Nanobody design against a bacterial OB-fold protein

An arginine on a β-strand marks one end of the site considered here, on a bacterial OB-fold domain-containing protein. A short loop bearing a second arginine and a lysine follows it, and acidic residues lie nearby. All structures and binding effects described below were predicted computationally, and none was measured.

Target sequence: MAQSVPAQPALYSASGKPPSLNGGRCRKCGYVFFPPQHYGCESCGAPGEELEAVVLPGRGKLHSFATVHLHQGKGIEAPFTVGVILLDDGPAIRSILTTRTGEGLRAGDRMSATMAAQGSDEQGREVMELRFEKSAR

Starting nanobody sequence: QVQLVEYGGGSVQAGGYLRLSCVASGSISSIYWMGWYRQAPGKERELVASIFDDGGTYYADSVKGRFTISRDNAKNTVYLQMNSLKPEDTAVYYCAASLRPNSREKYWGQGTQVTVSS

This is the structural model for those sequences.
């Protein structure tokens, strides 16, 4: 039975259905953001002390998407599709989608987070990344 | 589509107390955030206190320990208990609400005057 590890454990939790994202919220104005940060609220300017952790369920709607056909980066081979997901509890986020191309996707589709394997670490453990996929609900 | 109405303003002597309420009505399934702002003559509107649907609160430093915000989600109502009032608290107090996180739409009441005499 292979061990698996999340690629970015500070950013998301795989324990729920669907997985959730570890976001932030401004206590002063209620602005919700992802990823978390402590520099200050970009909406109202409140200092970083007013920013607190909030769990963002991994459900939303597909706002837009684009398929990347040429990519020089590491970790993922083109083609792959990046979507803008409007999370039900805010904010809008970017995520790689489980489908490699945009065929069958439309703006407004219900989307759900899922964990997908993306290679192995130096210890042979399966590395899991958060992705979004089209869902029925 | 949402209307907010403030109640409870008035005139009091320094050291007194007032309790404001704000009732939200209209097409509402839930309210994520409610808050109280105030604006004194010649000054910018400032957030005094706010409360999330999960009960988390914020208070401006100038009112901490003196003001308490609470809400009744069933009645879509937010309250501001104002104790130990000072002349510096004199302002028009406005209720505000946001229905969803990160909505650009914020709903405002028309305001209620609070006057604290020395």
């Amino acid at each position: 039975m292979a061990q698996s590890v999340p690629a970015q454990p500070a950013l998301y939790s795989a324990s729920g259905k669907p997985p959730s994202l570890n976001g932030g919220r401004c206590r002063k104005c209620g602005y919700v953001f992802f990823p978390p940060q402590h520099y200050g609220c970009e909406s109202c300017g409140a200092p970083g002390e007013e920013l607190e952790a909030v769990v963002l369920p991994g459900r939303g709607k597909l706002h837009s998407f684009a398929t990347v056909h040429l990519h020089q980066g590491k970790g993922i081979e083109a083609p792959f599709t990046v979507g803008v997901i409007l999370l039900d509890d805010g904010p809008a986020i970017r995520s790689i989608l489980t489908t490699r191309t945009g065929e069958g996707l439309r703006a407004g589709d219900r989307m759900s987070a899922t964990m997908a394997a993306q290679g192995s670490d130096e210890q042979g453990r399966e590395v899991m990344e958060l992705r979004f996929e089209k869902s029925a609900r | 589509q949402v209307q907010l109405v403030e109640y409870g303003g008035g005139s009091v002597q320094a050291g007194g107390y007032l309790r404001l309420s704000c009732v939200a009505s209209g097409s509402i399934s839930s309210i994520y955030w409610m808050g109280w702002y105030r604006q004194a003559p010649g000054k910018e509107r400032e957030l005094v206190a706010s409360i999330f649907d999960d009960g988390g609160t914020y208070y401006a430093d100038s009112v901490k320990g003196r003001f308490t915000i609470s809400r009744d989600n069933a009645k879509n109502t937010v309250y501001l208990q104002m104790n130990s009032l000072k002349p510096e608290d004199t302002a028009v107090y406005y209720c505000a609400a946001s229905l969803r996180p990160n909505s650009r739409e914020k709903y405002w009441g028309q305001g209620t005057q609070v006057t604290v005499s020395s």

Residues are numbered sequentially along each chain, not by an antibody scheme. In the starting model, the binder's CDR2 (Phe52, Asp54 and Tyr58) faced the target's basic stretch of Arg25, Arg27 and Lys28, which framework Leu47 also touched. The binder's Tyr32 in CDR1 met target Gly30, while Pro101 and Asn102 in CDR3 lay against target Val32. Each step changed the best design so far, called the parent, and was carried forward only where stated.

1. Asp54→Gln was predicted to bind far more weakly than the starting design. The CDR2 aspartate had formed a salt bridge with target Arg25, and the variant had no reliable binding pose. Glutamine can form hydrogen bonds but is longer and uncharged, so it was probably a poor substitute opposite the arginine.

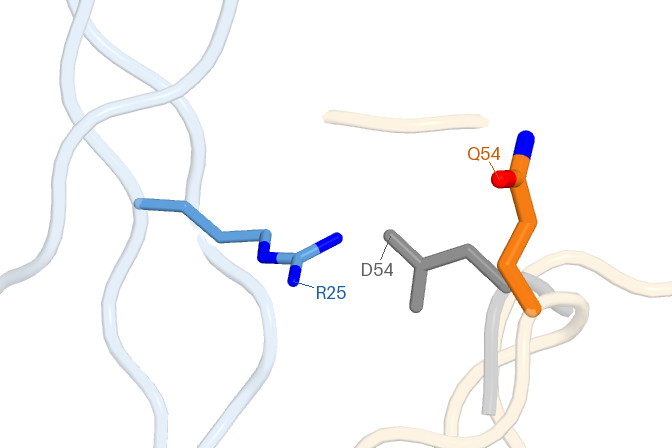
Asp54→Gln beside target Arg25, with the old side chain in gray, the new one in orange and target residues in blue. In every panel, a dashed line is a polar contact in that particular model; some don't hold up in repeat predictions, and the text doesn't count them.

2. Phe52→Gln ranked far worse. The CDR2 ring had rested on target Arg25, Arg27 and Gly30, and without it the complex could not be modelled with confidence. A flat hydrophobic face suits arginine side chains and the exposed backbone of a glycine, and a flexible amide presumably covered them less well.

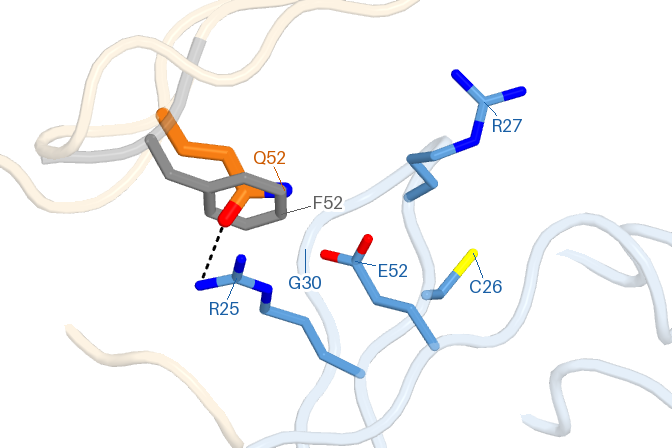
Phe52→Gln with target Arg25, Arg27 and Gly30.

3. Asp54→Arg was computed to be strongly unfavorable. The salt bridge to target Arg25 gave way to no dependable pose. Reversing the charge would bring two positive groups together, although the failure of neutral glutamine suggested that repulsion was not the whole explanation.

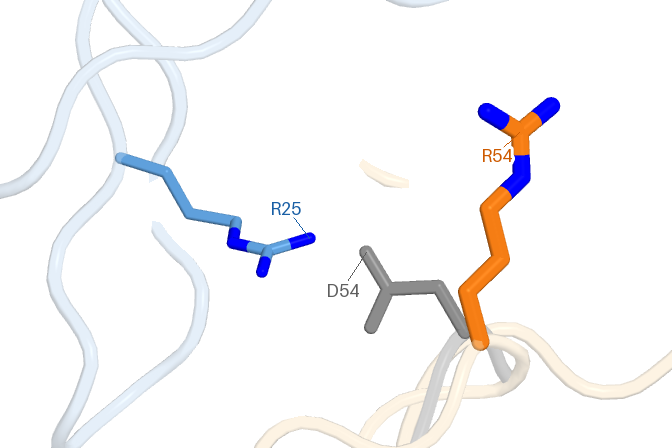
Asp54→Arg near target Arg25, with the variant laid onto the parent's pose.

4. Tyr32→Leu + Phe52→Ile ranked much worse. The binder's Tyr32 had lain against target Gly30 and hydrogen-bonded to its backbone, which a leucine side chain cannot do. With Phe52 also replaced, both rings around that glycine were gone and no convincing pose emerged. The share of each change was unknown.

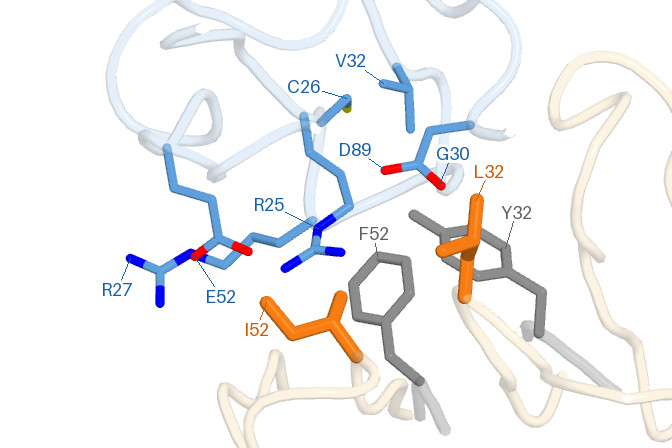
Tyr32→Leu + Phe52→Ile with target Arg25, Arg27, Gly30 and Val32.

5. Ser50→Ile + Phe52→Asp was predicted to bind much more weakly. Ser50 in CDR2 had only grazed target Arg27 and Lys28, and the variant's placement was uncertain. An aspartate might seem suited to these basic residues, but it sacrificed the ring's packing surface, and isoleucine may have added crowding.

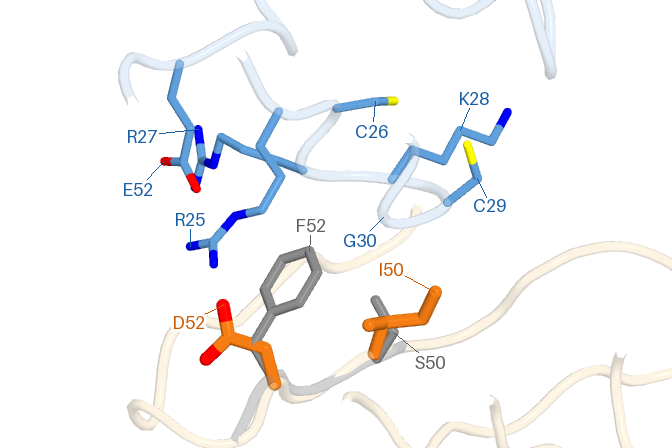
Ser50→Ile + Phe52→Asp near target Arg25, Arg27 and Lys28, laid onto the parent's pose.

6. Phe52→Ile + Pro101→Ser ranked level with the parent and was not retained. Ile52 only brushed target Arg25 and Gly30, and the binder lost both the Asp54 salt bridge and the packing of Asn102 on target Val32. Pro101 had packed against target Val32 and Asp89. Serine, which unlike proline has a backbone NH, stayed against Val32, made a backbone-to-backbone hydrogen bond with it, and also bonded to the backbone of Asp89. The binder's Trp33 gained backbone hydrogen bonds to target Lys28 and Cys29 and packed on the latter. These gains plausibly offset the losses.

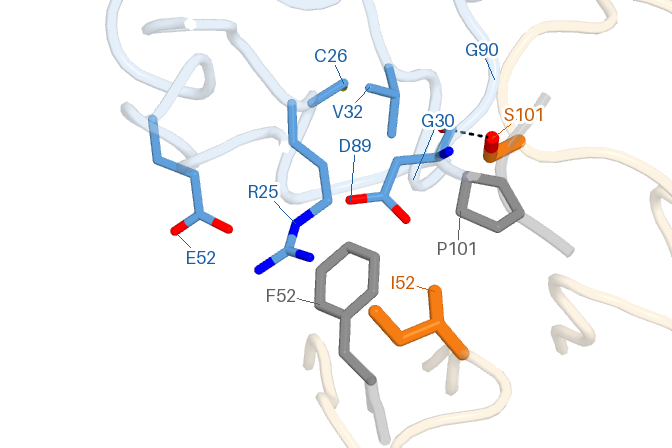
Phe52→Ile + Pro101→Ser with target Arg25, Gly30, Val32 and Asp89.

7. Phe52→Ser + Asn102→Leu was computed to be highly unfavorable. Asn102 had packed on target Tyr31 and Val32 and hydrogen-bonded to the Val32 backbone. Leucine lacks that polar group, and serine is far smaller than the ring it replaced, so either change could have accounted for the absence of a reliable pose.

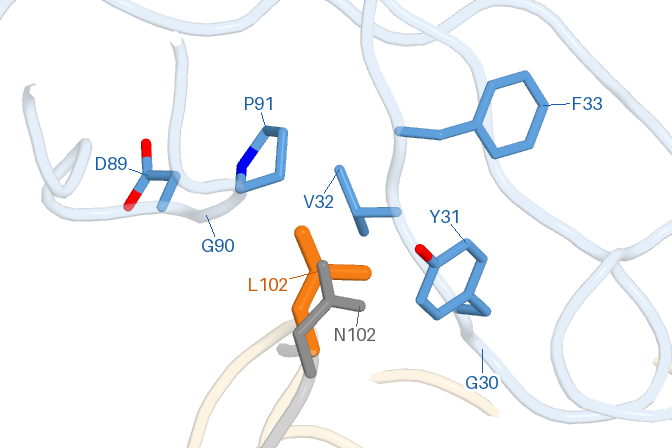
Asn102→Leu near target Tyr31 and Val32, laid onto the parent's pose.

8. Asp54→Ser ranked far below the parent. A small hydroxyl replaced the carboxylate that had paired with target Arg25, and no trustworthy pose remained. Since long, short and positive replacements had all failed, the negative charge itself appeared to matter.

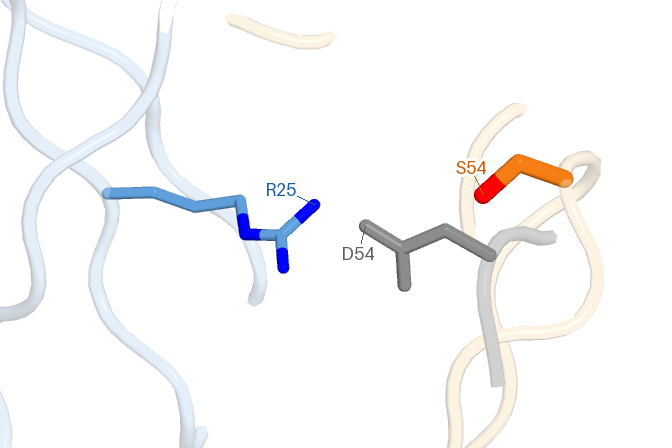
Asp54→Ser beside target Arg25.

9. Met34→Val was predicted to bind more tightly and became the new parent. Neither side chain at this CDR1 position made steady contact with the target, but the binder's Asn102 gained packing against target Gly90. Position 34 usually points into the nanobody core, so the shorter, branched valine may have acted by subtly repositioning the loops.

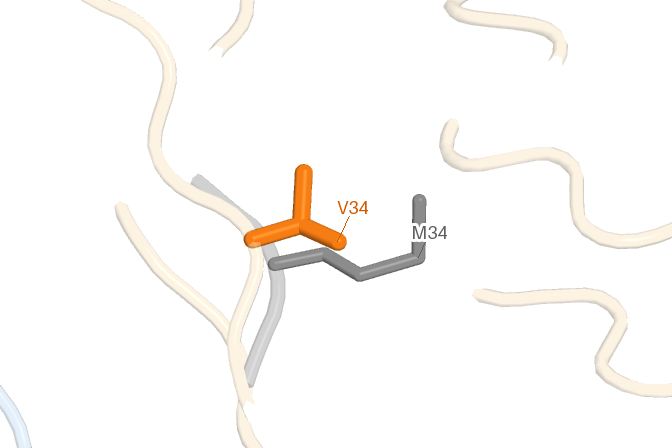
Met34→Val, with no target residue close enough to be drawn.

10. Phe52→Glu was strongly unfavorable in the computation. The packing on target Arg25, Arg27 and Gly30 was replaced by no credible pose. Even between two arginines, a negative charge apparently could not stand in for the ring's broad surface.

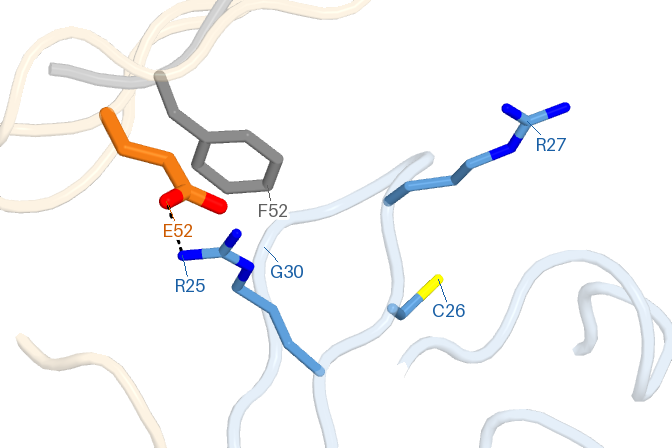
Phe52→Glu with target Arg25, Arg27 and Gly30.

11. Trp33→Arg + Ser98→Thr ranked better, and both changes joined Val34 in the parent. Arg33 in CDR1 did what the tryptophan had done in the preceding parent, hydrogen-bonding to the backbone of target Lys28 and packing on Cys29. Both side chains offer an NH donor at considerable reach. Position 98 in CDR3 had no steady target contact before or after. The contacts therefore did not explain the gain, and neither change could be credited alone.

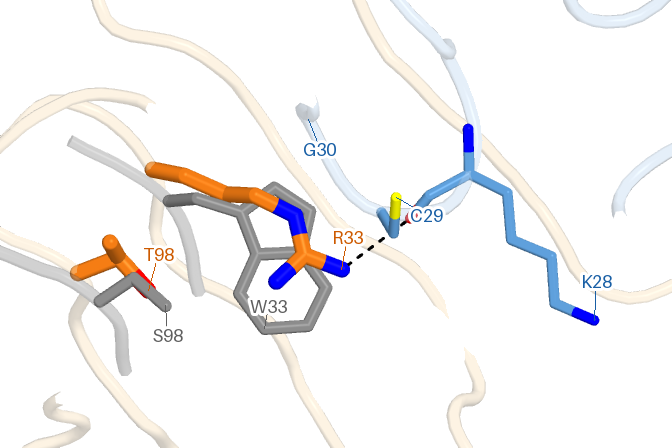
Trp33→Arg + Ser98→Thr with target Lys28, Cys29 and Gly30.

12. Gly56→Tyr was predicted to bind far more weakly. The CDR2 glycine had scarcely reached target Arg25, whereas the tyrosine packed on Arg27. Despite this new contact, the bulky residue may have strained a turn that relied on glycine's flexibility.

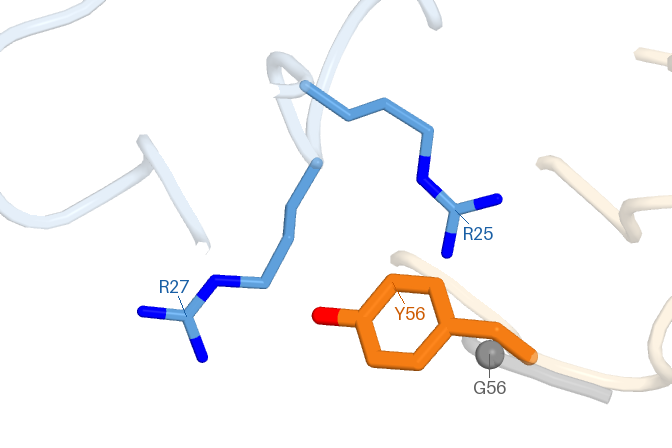
Gly56→Tyr with target Arg25 and Arg27.

13. Val34→Met + Asp53→Ser left the ranking essentially unchanged and was not kept. Neither position, in CDR1 and CDR2 respectively, touched the target consistently in either form, though the binder's Pro101 lost its packing on target Val32. The advantage of valine may have depended on context, or the serine may have compensated for its removal.

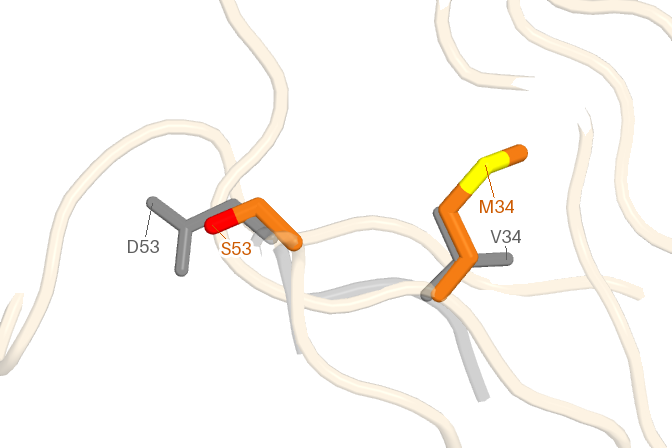
Val34→Met + Asp53→Ser, with no target residue close enough to be drawn.

14. Arg33→Ile + Phe52→Asp ranked much worse, and no pose could be assigned with confidence. Isoleucine could not supply the arginine's hydrogen bond to the backbone of target Lys28, while aspartate again removed the ring from target Arg25, Arg27 and Gly30. Earlier results at position 52 suggested that the latter might have been enough.

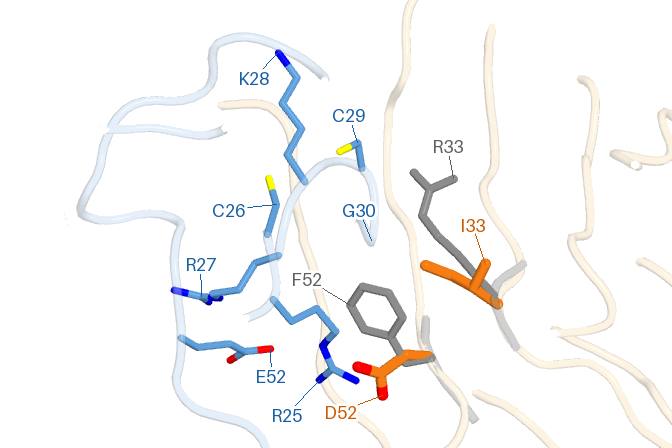
Arg33→Ile + Phe52→Asp near target Arg25, Arg27, Lys28 and Cys29, laid onto the parent's pose.

15. Tyr32→Arg was computed to be unfavorable. The binder gave up its packing and backbone hydrogen bond at target Gly30 for a salt bridge with target Asp89. A flexible, probably exposed ion pair seemed to be worth less than the close fit of the tyrosine.

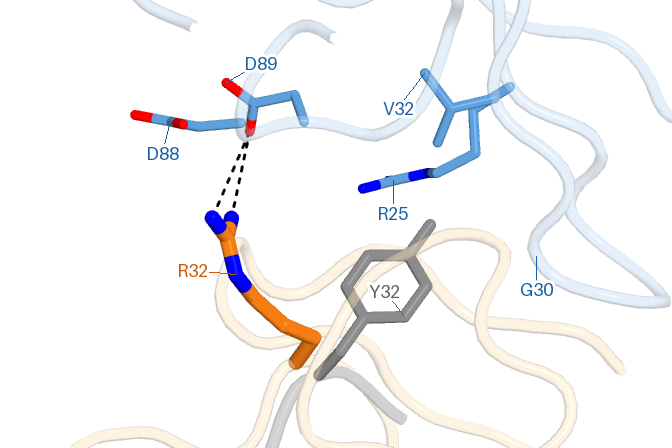
Tyr32→Arg with target Gly30 and Asp89.

16. Tyr58→Val was predicted to bind much more weakly. The tyrosine had spanned target Arg27, Lys28 and Glu50, of which valine reached only Lys28. Although the binder's Arg33 gained a hydrogen bond to the backbone of target Cys29, Leu47, Phe52 and Pro101 lost their packing on target Lys28, Arg25 and Val32, respectively. The large ring thus appeared to help seat the whole interface.

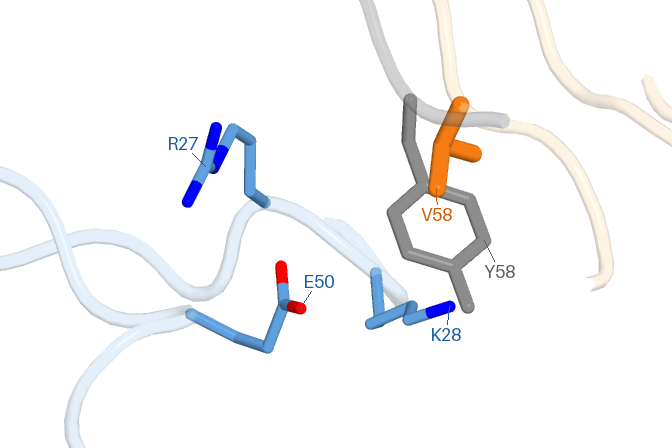
Tyr58→Val with target Arg27, Lys28 and Glu50.

17. Asp54→Ser + Tyr58→Arg ranked far worse. Ser54 made only marginal contact with target Arg25, where the aspartate had formed a salt bridge. Arg58 stayed against target Lys28 and paired with Glu50, but no longer packed on Arg27. The binder's Arg33 and Leu47 also lost their contacts with the target's loop at Lys28 and Cys29. The new ion pair evidently did not cover these losses, though Ser54 had already been strongly unfavorable alone.

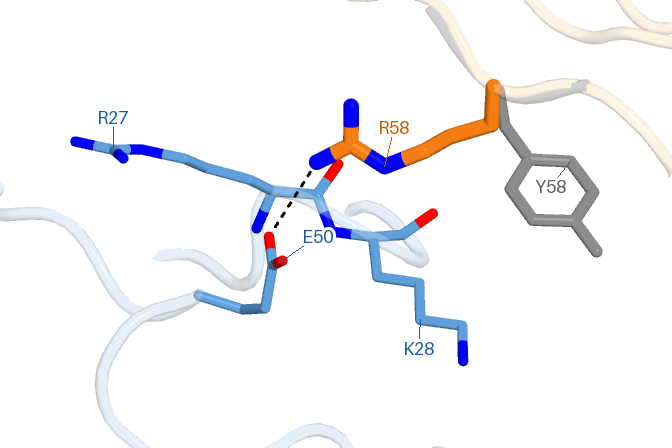
Tyr58→Arg with target Arg27, Lys28 and Glu50, the old binder being laid onto the new pose.

18. Asn102→Phe was computed to be highly unfavorable. The asparagine had fitted against target Tyr31, Val32 and Gly90 and hydrogen-bonded to the Val32 backbone, whereas the variant yielded no reliable pose. Like leucine, phenylalanine has no side-chain group for that bond, and it may also have been too bulky.

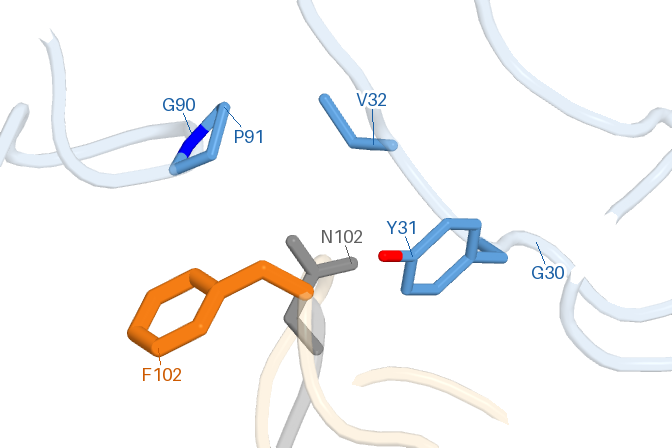
Asn102→Phe with target Tyr31, Val32 and Gly90.

The best design was that of step 11, carrying Trp33→Arg + Met34→Val + Ser98→Thr. It ranked far better than the starting nanobody, and its interface was predicted with moderate confidence.

Final sequence: QVQLVEYGGGSVQAGGYLRLSCVASGSISSIYRVGWYRQAPGKERELVASIFDDGGTYYADSVKGRFTISRDNAKNTVYLQMNSLKPEDTAVYYCAATLRPNSREKYWGQGTQVTVSS

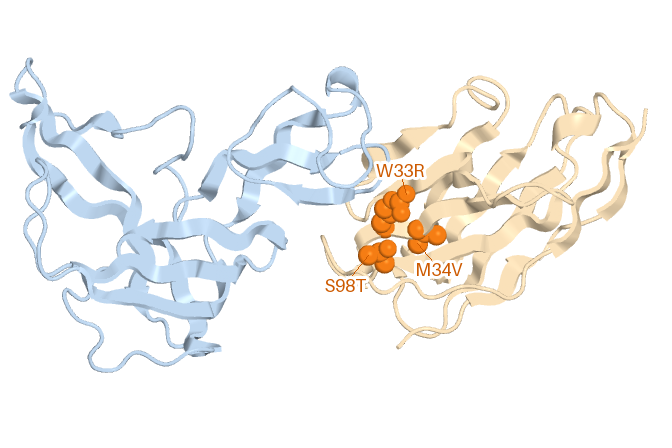
The final complex, with the target in pale blue, the binder in pale orange and the side chains that differ from the start as orange spheres.

Overall, the predictions favored aromatic cover for the target's basic stretch, from binder Phe52 and Tyr58, with Leu47 alongside and a negative charge at position 54 opposite target Arg25. They also favored hydrogen bonds to the target's exposed backbone: from binder Tyr32 to Gly30, from a long donor such as Arg33 to Lys28, and from a small polar residue, Asn102, to Val32. Pro101 completed the packing at target Val32 and Asp89. Loss of the Phe52 ring and the Asp54 salt bridge was tolerated only when Ile52 came with Ser101 and new backbone bonds.

The changes to avoid, by the same predictions, were polar or acidic residues at binder position 52, neutral or positive ones at 54, bulk at 56, a small side chain at 58, hydrophobic residues at 102, and the exchange of a well-packed ring for a salt bridge. The computed gains came from changes that preserved the existing contacts, at or just behind the binding surface.